Side-chain swaps in an antibody Fv against a Marinimicrobia DUF3303 protein

The target is a DUF3303 domain-containing protein from a Marinimicrobia bacterium, possibly a single domain of it: MLFHITHTHSYQTCHGHDEAKKAKMVQAMESVDELGIKLIGMYVDPPGHKFYILMEADTMEQIVGFFDPLLELGDADVHPVMDFQAALAVLKKH

The starting Fv has a heavy chain (HC) and a light chain (LC), each numbered sequentially: VH: EVQLVESGGGLVQPGRSLRLSCTASGFYLGFYWMDWVRQAPGKGLEWVAEIRNEANNYHTEYAESVKGRFTISRDDSKSIVYLQMNSLRTEDTALYYCTRMLVIVFFDFSVKGMSVWGKGTTVTVSS VL: DIQMTQSPSSVSASVGDRVTITCRASQSISDNLNWYQQKPGKAPKLLIYKTKYLKSGVPSRFSGSGSGTDFTLTISSLQPEDFASYFCQQYNSDKLTFGGGTKVEME

Predicted complex (target, then binder):
């Protein structure tokens, strides 16, 4: 299942220079294999304090595990999404 | 399950060519930078080549010992990385590993490490 | 190219020993250094990244230190599964280089 995720850093937790917090991002990136997550894209909006993540996962547990080292740094908005052509095929059946 | 499976190794004479393939599974190849590392029998590790992802214009880097003779490439739609080896020499004899590179760059904190390795494919260059 | 000189080339040790491996760069690499472990007949695996950060699942008996040109990997109390070869690798340059390796073997 495909998920689009926006991780928003609050202005209180946005520390571009905090090495320990950057290491938590490395930890999250390293966890994807063990969690069974497939990263497809990761994009940053530095003025908006946001990461935009496209990933493939099956359960919320996998997504929670990915964001666990990042929970104290901000919030994640998780949206299940579909490929546009795949969505059209499903809608055609209904 | 994340896997890298190398193929295309064998015995060849000096001056000949070989193409190695690395088939990636369990992840989207197009997100990652990919490298080749070799190890001569009973010797240490030698980095050979790297290819970046599409977002980084498929930029390539080569070890000086192979530059001009080897070409790294990728086909993300097939989930395959290639190493074209031309003008092979006896010193190219090694086990060749395909590796997935973890790359995270902040302006004052950079991580770059070979986090996933294949089992390798053997290349023997001998008369 | 940045040359990495690793010492010793081998060490004989017993379980419980403290083992120290050093790596010297031919020029400053800041802290852009990794350590890999390779067991006989196996592919290498990433052990430590950016001088001192343990990869997930690596035991706390492993530690790394250094900066600039001189770096150290320490195993505080050697375990049977730690007999292996260890390699440092710099990524300060776009052209990556490994040290020559250190074989840790049972006496």
């Amino acid at each position: 299942m495909l998920f689009h995720i926006t991780h928003t850093h609050s202005y209180q937790t946005c520390h571009g220079h905090d090495e320990a917090k950057k290491a938590k991002m490395v930890q999250a990136m390293e966890s994807v294999d063990e969690l069974g997550i497939k990263l497809i894209g990761m994009y940053v909006d530095p003025p908006g304090h946001k990461f935009y993540i496209l990933m493939e996962a099956d359960t919320m547990e996998q997504i929670v595990g990915f964001f666990d080292p990042l929970l104290e740094l901000g919030d994640a908005d998780v949206h299940p999404v579909m490929d546009f052509q795949a969505a059209l095929a499903v809608l055609k059946k209904h | 399950e994340v896997q890298l499976v190398e193929s295309g190794g064998g015995l060849v004479q000096p001056g000949r060519s070989l193409r190695l393939s690395c088939t990636a599974s369990g992840f989207y190849l197009g997100f990652y930078w990919m490298d080749w590392v070799r190890q001569a029998p009973g010797k240490g590790l030698e980095w050979v080549a790297e290819i970046r992802n599409e977002a980084n214009n498929y930029h390539t880097e080569y070890a000086e010992s192979v530059k001009g003779r080897f070409t790294i490439s990728r086909d993300d739609s097939k989930s395959i990385v290639y190493l074209q080896m031309n003008s092979l020499r006896t010193e190219d004899t090694a086990l060749y590993y395909c590796t997935r590179m973890l790359v995270i760059v902040f302006f004052d904190f950079s991580v770059k490490g070979m986090s996933v390795w294949g089992k390798g494919t053997t290349v023997t260059v001998s008369s | 190219d940045i040359q990495m000189t690793q010492s010793p080339s081998s060490v004989s040790a017993s379980v419980g020993d403290r083992v120290t491996i050093t790596c010297r760069a031919s020029q400053s690499i800041s802290d852009n250094l990794n350590w890999y472990q390779q067991k006989p007949g196996k592919a290498p695996k990433l052990l430590i990244y950016k001088t001192k950060y343990l990869k997930s699942g690596v035991p706390s008996r492993f530690s790394g230190s250094g900066s600039g040109t001189d770096f150290t990997l320490t195993i505080s109390s050697l375990q049977p599964e730690d007999f292996a070869s260890y390699f440092c690798q710099q990524y300060n340059s776009d052209k990556l280089t490994f040290g020559g390796g250190t074989k840790v073997e049972m006496e």

All structures and binding outcomes here are computed predictions, with no measurements behind them.

In round 1, the pairing of HC W33I and HC F107D can be thought of as neutral for predicted binding. HC position 33 has no stable contact with either side chain. HC F107 rests against target H17, a contact the aspartate gives up, and HC F109 and V111 lose target A23 and V26, respectively. These contacts seem dispensable here, and the starting design remains the parent sequence.

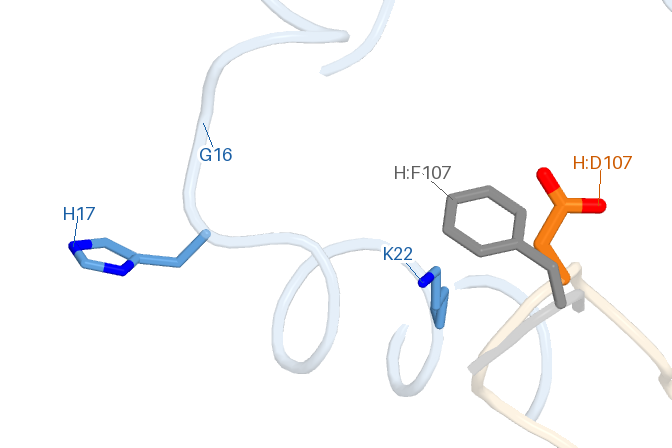
HC F107D is shown near target G16, H17 and K22, with the old side chain gray, the new one orange and target residues blue. These views use one predicted model apiece and draw its polar contacts as dashes; a bond that most other predictions lack is treated as absent in the text.

In round 2, I read HC L102M, F106Q and F107H as a large loss for predicted binding. In the parent sequence, HC L102 lies against target E30, HC F106 against target K22 and M25, and HC F107 against target H17. The variant cannot be placed reliably, so its contacts are unknown. Making neighboring phenylalanines polar plausibly weakens the nonpolar packing of CDR-H3.

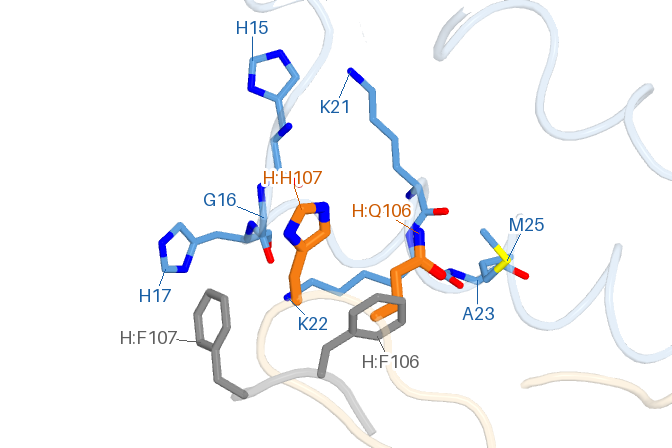
HC F106Q and F107H are overlaid on the parent pose, near target H17, K22 and M25.

Round 3 sets HC F27G, I104M and D108T against the parent sequence: the variant is predicted to bind far more weakly. HC M104 keeps target V26 and M29 and adds M25, but threonine cannot preserve the salt bridge from HC D108 to target K22. HC G27 loses a marginal contact with target K38, and neighboring HC Y28 loses its hydrogen bond to target E56. The missing polar interactions may outweigh the added packing.

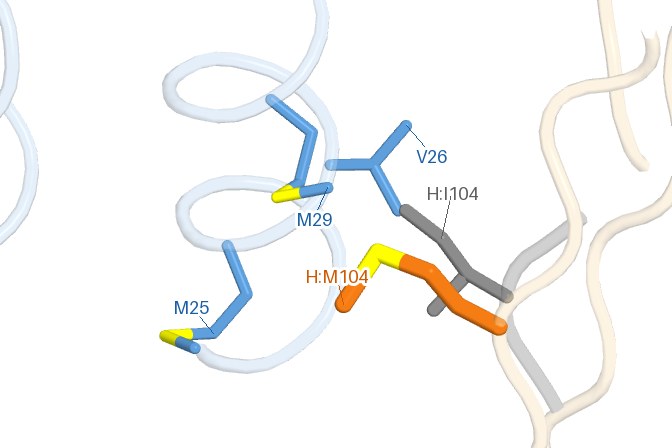
HC I104M is shown with target M25, V26 and M29.

Round 4, with HC F31Q, F107G and S115D, amounts to a large downgrade in modelled binding. HC F31, in CDR-H1, covers a nonpolar patch formed by target M29, L39, I40, G41 and M42, of which glutamine retains only L39. HC G107 leaves target H17, and HC D115 brings a negative charge close to target D33. Both lost packing and repulsion could contribute.

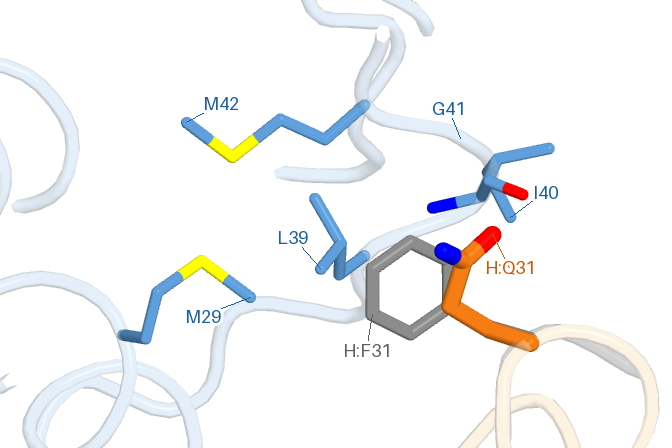
HC F31Q is shown with target M29 and L39 through M42.

As I see it, HC F31H, HC M101E and LC K52N in round 5 are a large loss for computed binding. No dependable pose emerges. The swaps put a more polar ring at HC 31, add a charge at HC 101, which had no stable target contact, and remove the lysine that paired with target E19. Their effects cannot be separated.

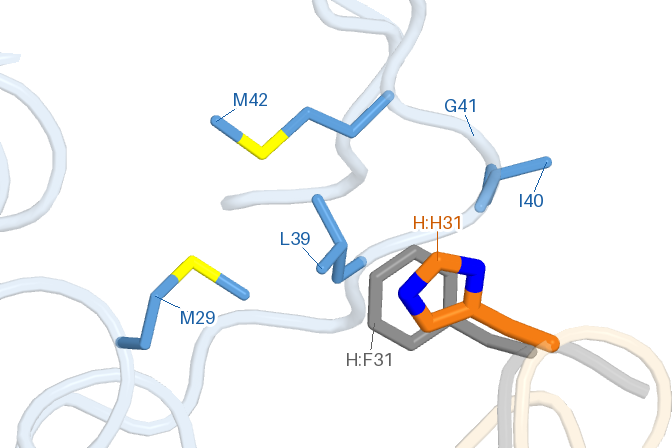
HC F31H is shown beside target M29, L39 and M42.

Round 6 compares HC F31R, I104L and S115Q with the parent sequence, and predicted binding is much weaker. Of the nonpolar patch, HC R31 holds only target I40. HC L104 trades target M29 for M25, while HC Q115 merely grazes target E30 and D33. A flexible, charged arginine is probably a poor substitute for a flat ring on this surface.

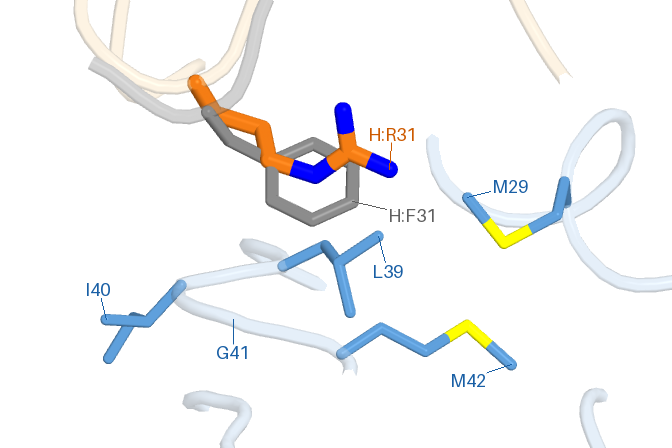
HC F31R is shown against target M29 and L39 through M42.

In round 7, HC R100H with LC Y53R counts as a severe downgrade to predicted binding. HC R100 forms a salt bridge with target D33, which a shorter, mostly neutral histidine is unlikely to sustain. LC Y53, in CDR-L2, hydrogen bonds to target E19 and lies against E19 and A23. The variant has no trustworthy pose, and either swap could be responsible.

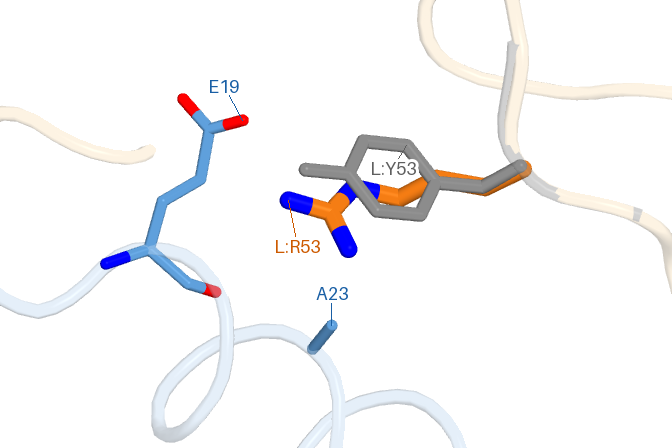
LC Y53R is overlaid on the parent pose, beside target E19 and A23.

In round 8, I take HC F106W, HC S115N and LC K55R to be a gain for predicted binding. The larger indole of HC W106 keeps target K22 and M25 and also reaches F51. HC N115 makes a new hydrogen bond to target E30, and LC R55 packs and forms a salt bridge with that glutamate, which the lysine only brushed. Any of these additions may help, and the variant becomes the parent sequence.

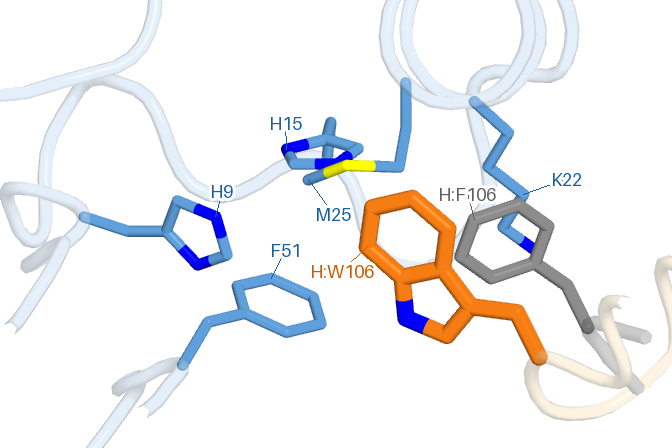
HC F106W is shown with target K22, M25 and F51.

Round 9 weighs HC F31R, L102Y and D108W against this new parent sequence: the variant is expected to bind far more weakly. Its placement is too uncertain to assign contacts. It lacks both the ring that covers the target's L39 patch and the acid that pairs with target K22, and it enlarges the side chain that lay against target E30.

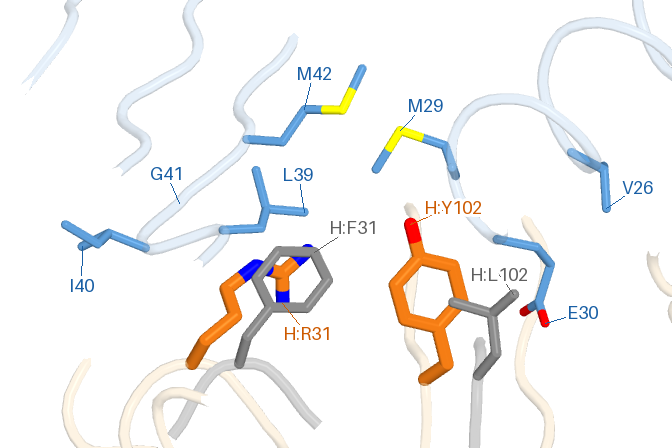
HC F31R and L102Y are shown with target V26, M29, E30 and L39 through M42.

Round 10, combining HC F31Q and G113I, is a downgrade to modelled binding. HC Q31 touches target L39 and I40 but gives up M29, G41 and M42. HC I113 takes over the packing against target E30 from HC L102. Reduced coverage of the nonpolar patch seems the likelier cause.

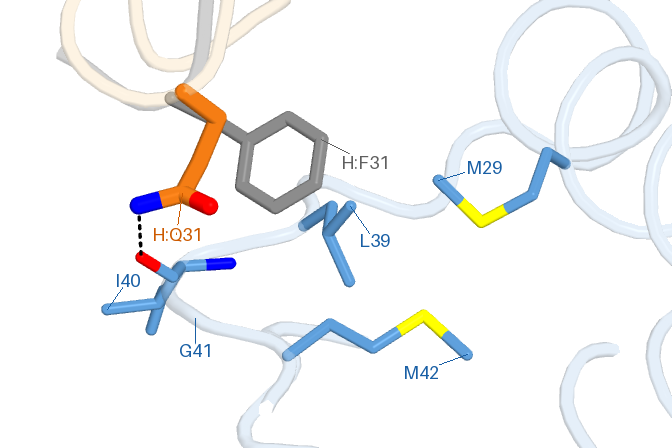
HC F31Q is shown near target M29, L39, I40 and M42.

In round 11, I regard HC Y32K and D108G as a large loss for predicted binding. HC Y32 only skims target V32 and L39, whereas HC D108 pairs with target K22. No reliable pose is available to explain the result, though losing that charge pair and making CDR-H3 more flexible are plausible costs.

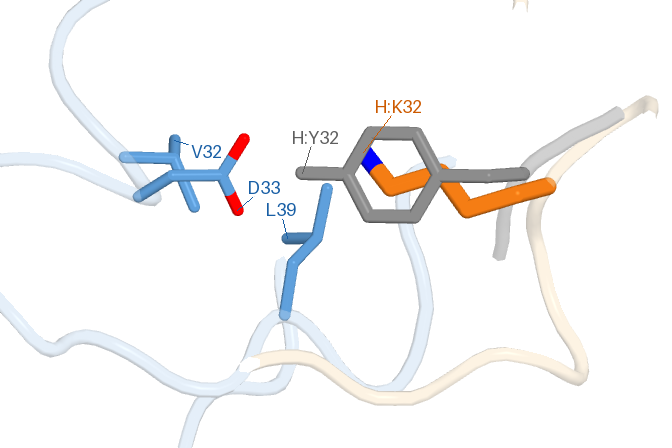
HC Y32K is shown with target V32, D33 and L39.

Round 12 sets HC G113I and LC Y53F against the parent sequence: the variant is predicted to bind more tightly. HC I113 again replaces HC L102 against target E30. LC F53 forfeits the hydrogen bond to target E19 but packs against E19 and A23, so the hydroxyl appears unnecessary. Target V26 meanwhile gains HC W106 and loses HC F109. Since HC G113I also features in round 10, the loss there points more firmly to HC F31Q. Both of this round's swaps are carried forward.

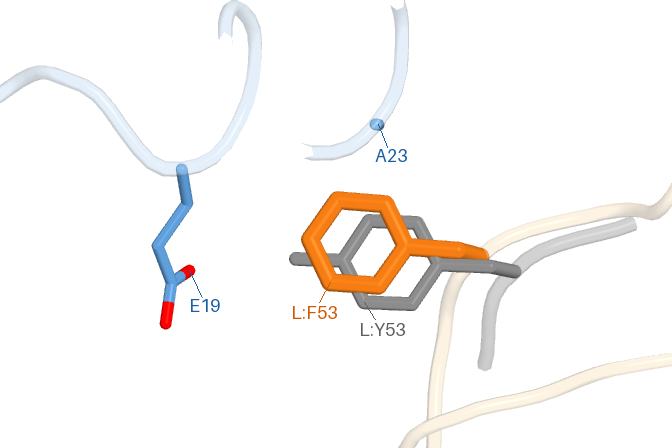
LC Y53F is shown with target E19 and A23.

In round 13, HC F109V with LC R55L represents a large downgrade in computed binding. The smaller HC V109 keeps target K22 but no longer reaches E19, and LC L55 touches target E30 without a salt bridge. The bridge from HC D108 to target K22 also disappears. A new backbone hydrogen bond between LC S56 and target E30 apparently fails to compensate.

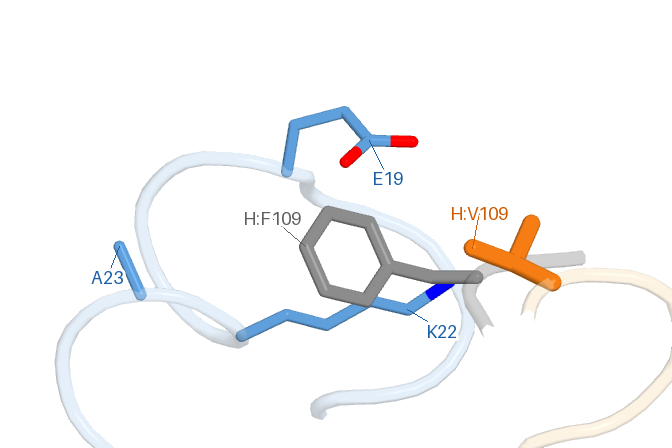
HC F109V is shown with target E19, K22 and A23.

In round 14, I read HC I104Y and LC F53L as a gain for predicted binding. HC Y104 retains target V26 and M29 and extends to M25 and F51. HC W106 shifts away from target K22, M25 and V26 and onto C14, V44 and P46. LC L53 keeps target E19 but loses A23. The ring at HC 104 may cover the helix well enough to free the tryptophan for adjacent surface, although neither swap is tested alone. Both enter the parent sequence.

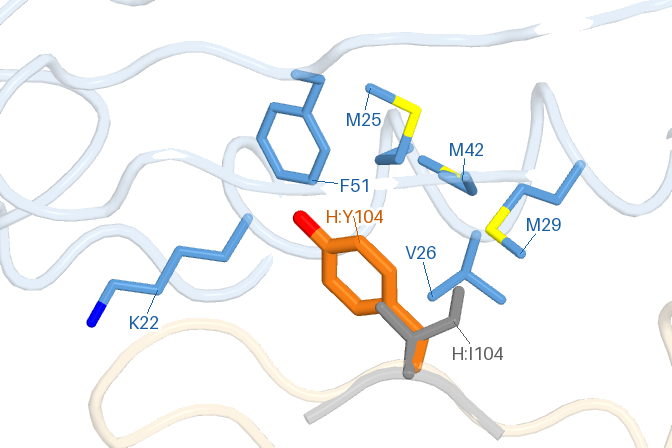
HC I104Y is shown with target M25, V26, M29 and F51.

Round 15 compares HC G26R and Y28F with the parent sequence, and predicted binding is about the same. HC position 26 remains at the fringe of target K38, and HC F28 lies against target I40 as the tyrosine does. HC F107 loses target H49 at little apparent cost. This edge of CDR-H1 seems tolerant, and neither swap is kept.

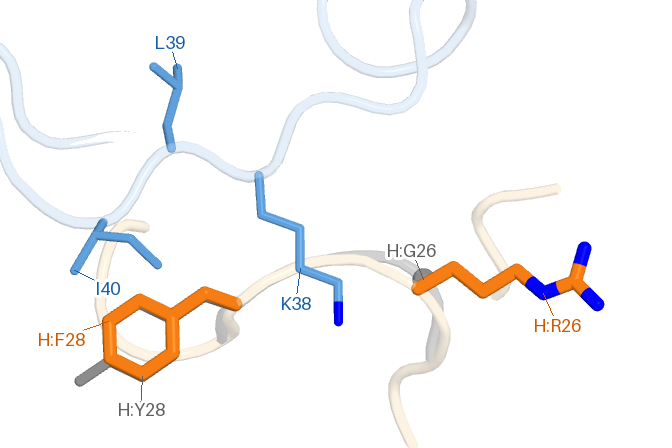
HC G26R and Y28F are shown with target K38, L39 and I40.

Round 16, with HC F31R, Y104I and W106F, can be thought of as a large downgrade to predicted binding. HC R31 makes only glancing contact with the nonpolar patch, and HC I104 loses target M25 and F51. HC F106 settles on target M25 and F51, leaving C14, V44, P46 and H49. Packing thins in both loops, which a new hydrogen bond from HC Y32 to target D33 does not appear to offset.

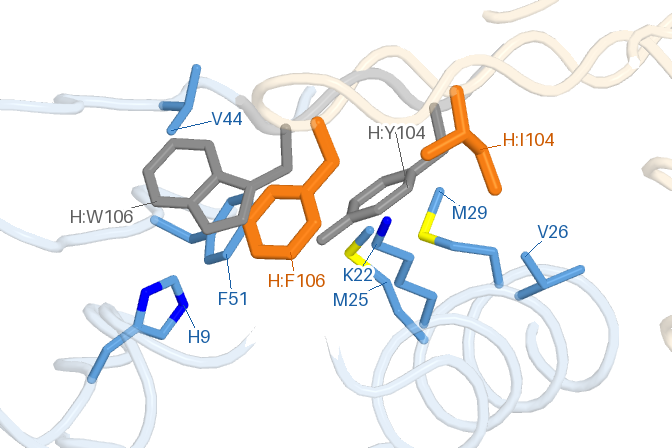
HC Y104I and W106F are shown with target M25, V26, M29, V44 and F51.

In round 17, I see HC F31Q and W106F as a loss for modelled binding. HC Q31 keeps target L39 and G41 but loses M29 and M42. HC F106 retains target V44 and F51 and adds H9, but gives up C14, P46 and H49. The drop is milder than in round 16, perhaps because HC Y104 remains or because glutamine is less disruptive than arginine.

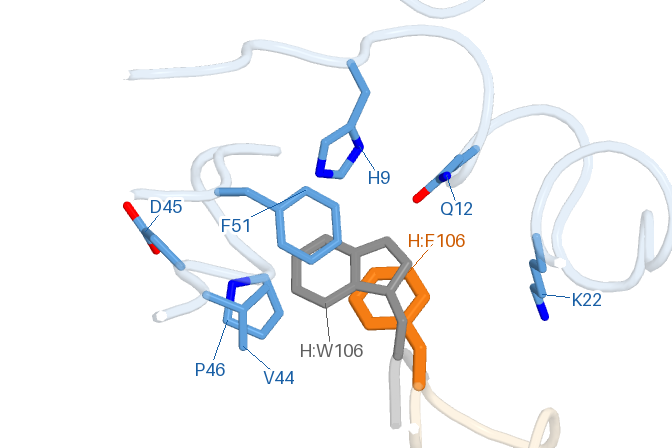
HC W106F is shown with target H9, V44, P46 and F51.

Round 18 sets HC Y104F and LC R55Y against the parent sequence: the two designs are predicted to bind about equally. HC F104 keeps the tyrosine's contacts and adds target M42, suggesting that the ring matters more than the hydroxyl. LC Y55 rests on target E30 without a salt bridge, and HC W106 moves toward target H9, T13 and K22. Gains and losses may cancel, and the parent sequence stands.

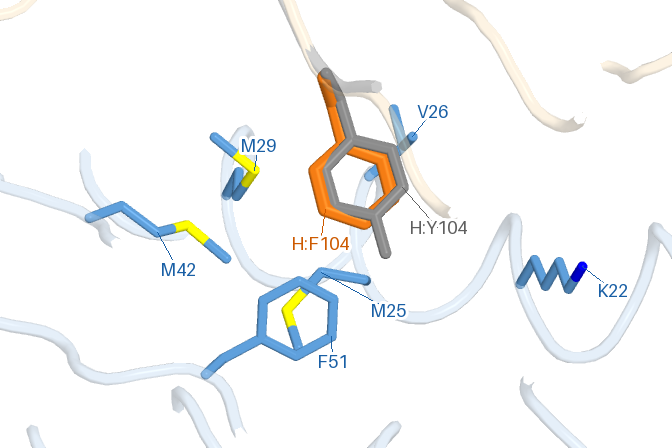
HC Y104F is shown with target M25, V26, M29, M42 and F51.

The best design overall is that of round 14, which is predicted to bind far better than the start and has a confidently modelled interface. It carries HC I104Y, F106W, G113I and S115N with LC Y53L and K55R: VH: EVQLVESGGGLVQPGRSLRLSCTASGFYLGFYWMDWVRQAPGKGLEWVAEIRNEANNYHTEYAESVKGRFTISRDDSKSIVYLQMNSLRTEDTALYYCTRMLVYVWFDFSVKIMNVWGKGTTVTVSS VL: DIQMTQSPSSVSASVGDRVTITCRASQSISDNLNWYQQKPGKAPKLLIYKTKLLRSGVPSRFSGSGSGTDFTLTISSLQPEDFASYFCQQYNSDKLTFGGGTKVEME

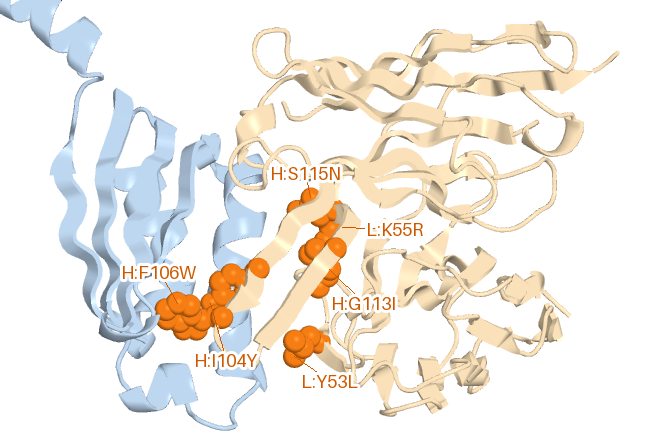
The final complex is shown with the target pale blue, the binder pale orange and side chains that differ from the start as orange spheres.

Against this target, the predictions favor aromatic packing supported by complementary charges. HC 31 is best left as phenylalanine over target M29, L39, G41 and M42, since every variant with glutamine, histidine or arginine there fares worse, though always alongside other swaps. In CDR-H3, the preferred arrangement has tyrosine, or perhaps phenylalanine, at HC 104 against target M25, V26, M29 and F51. It also has tryptophan at HC 106 toward target C14, V44 and P46, and phenylalanine at HC 109 beside target E19 and K22.

Around these rings, the predictions favor pairing HC R100 with target D33 and HC D108 with target K22, and surrounding target E30 with HC I113, HC N115 and LC R55. LC 53 accepts a nonpolar side chain, and HC 26, 28 and 33 appear tolerant of the swaps tried. The changes to avoid, as far as combined swaps can show, are smaller or more polar replacements for the main aromatic residues, removal of the partners of target K22 and D33, and an acidic residue next to target D33.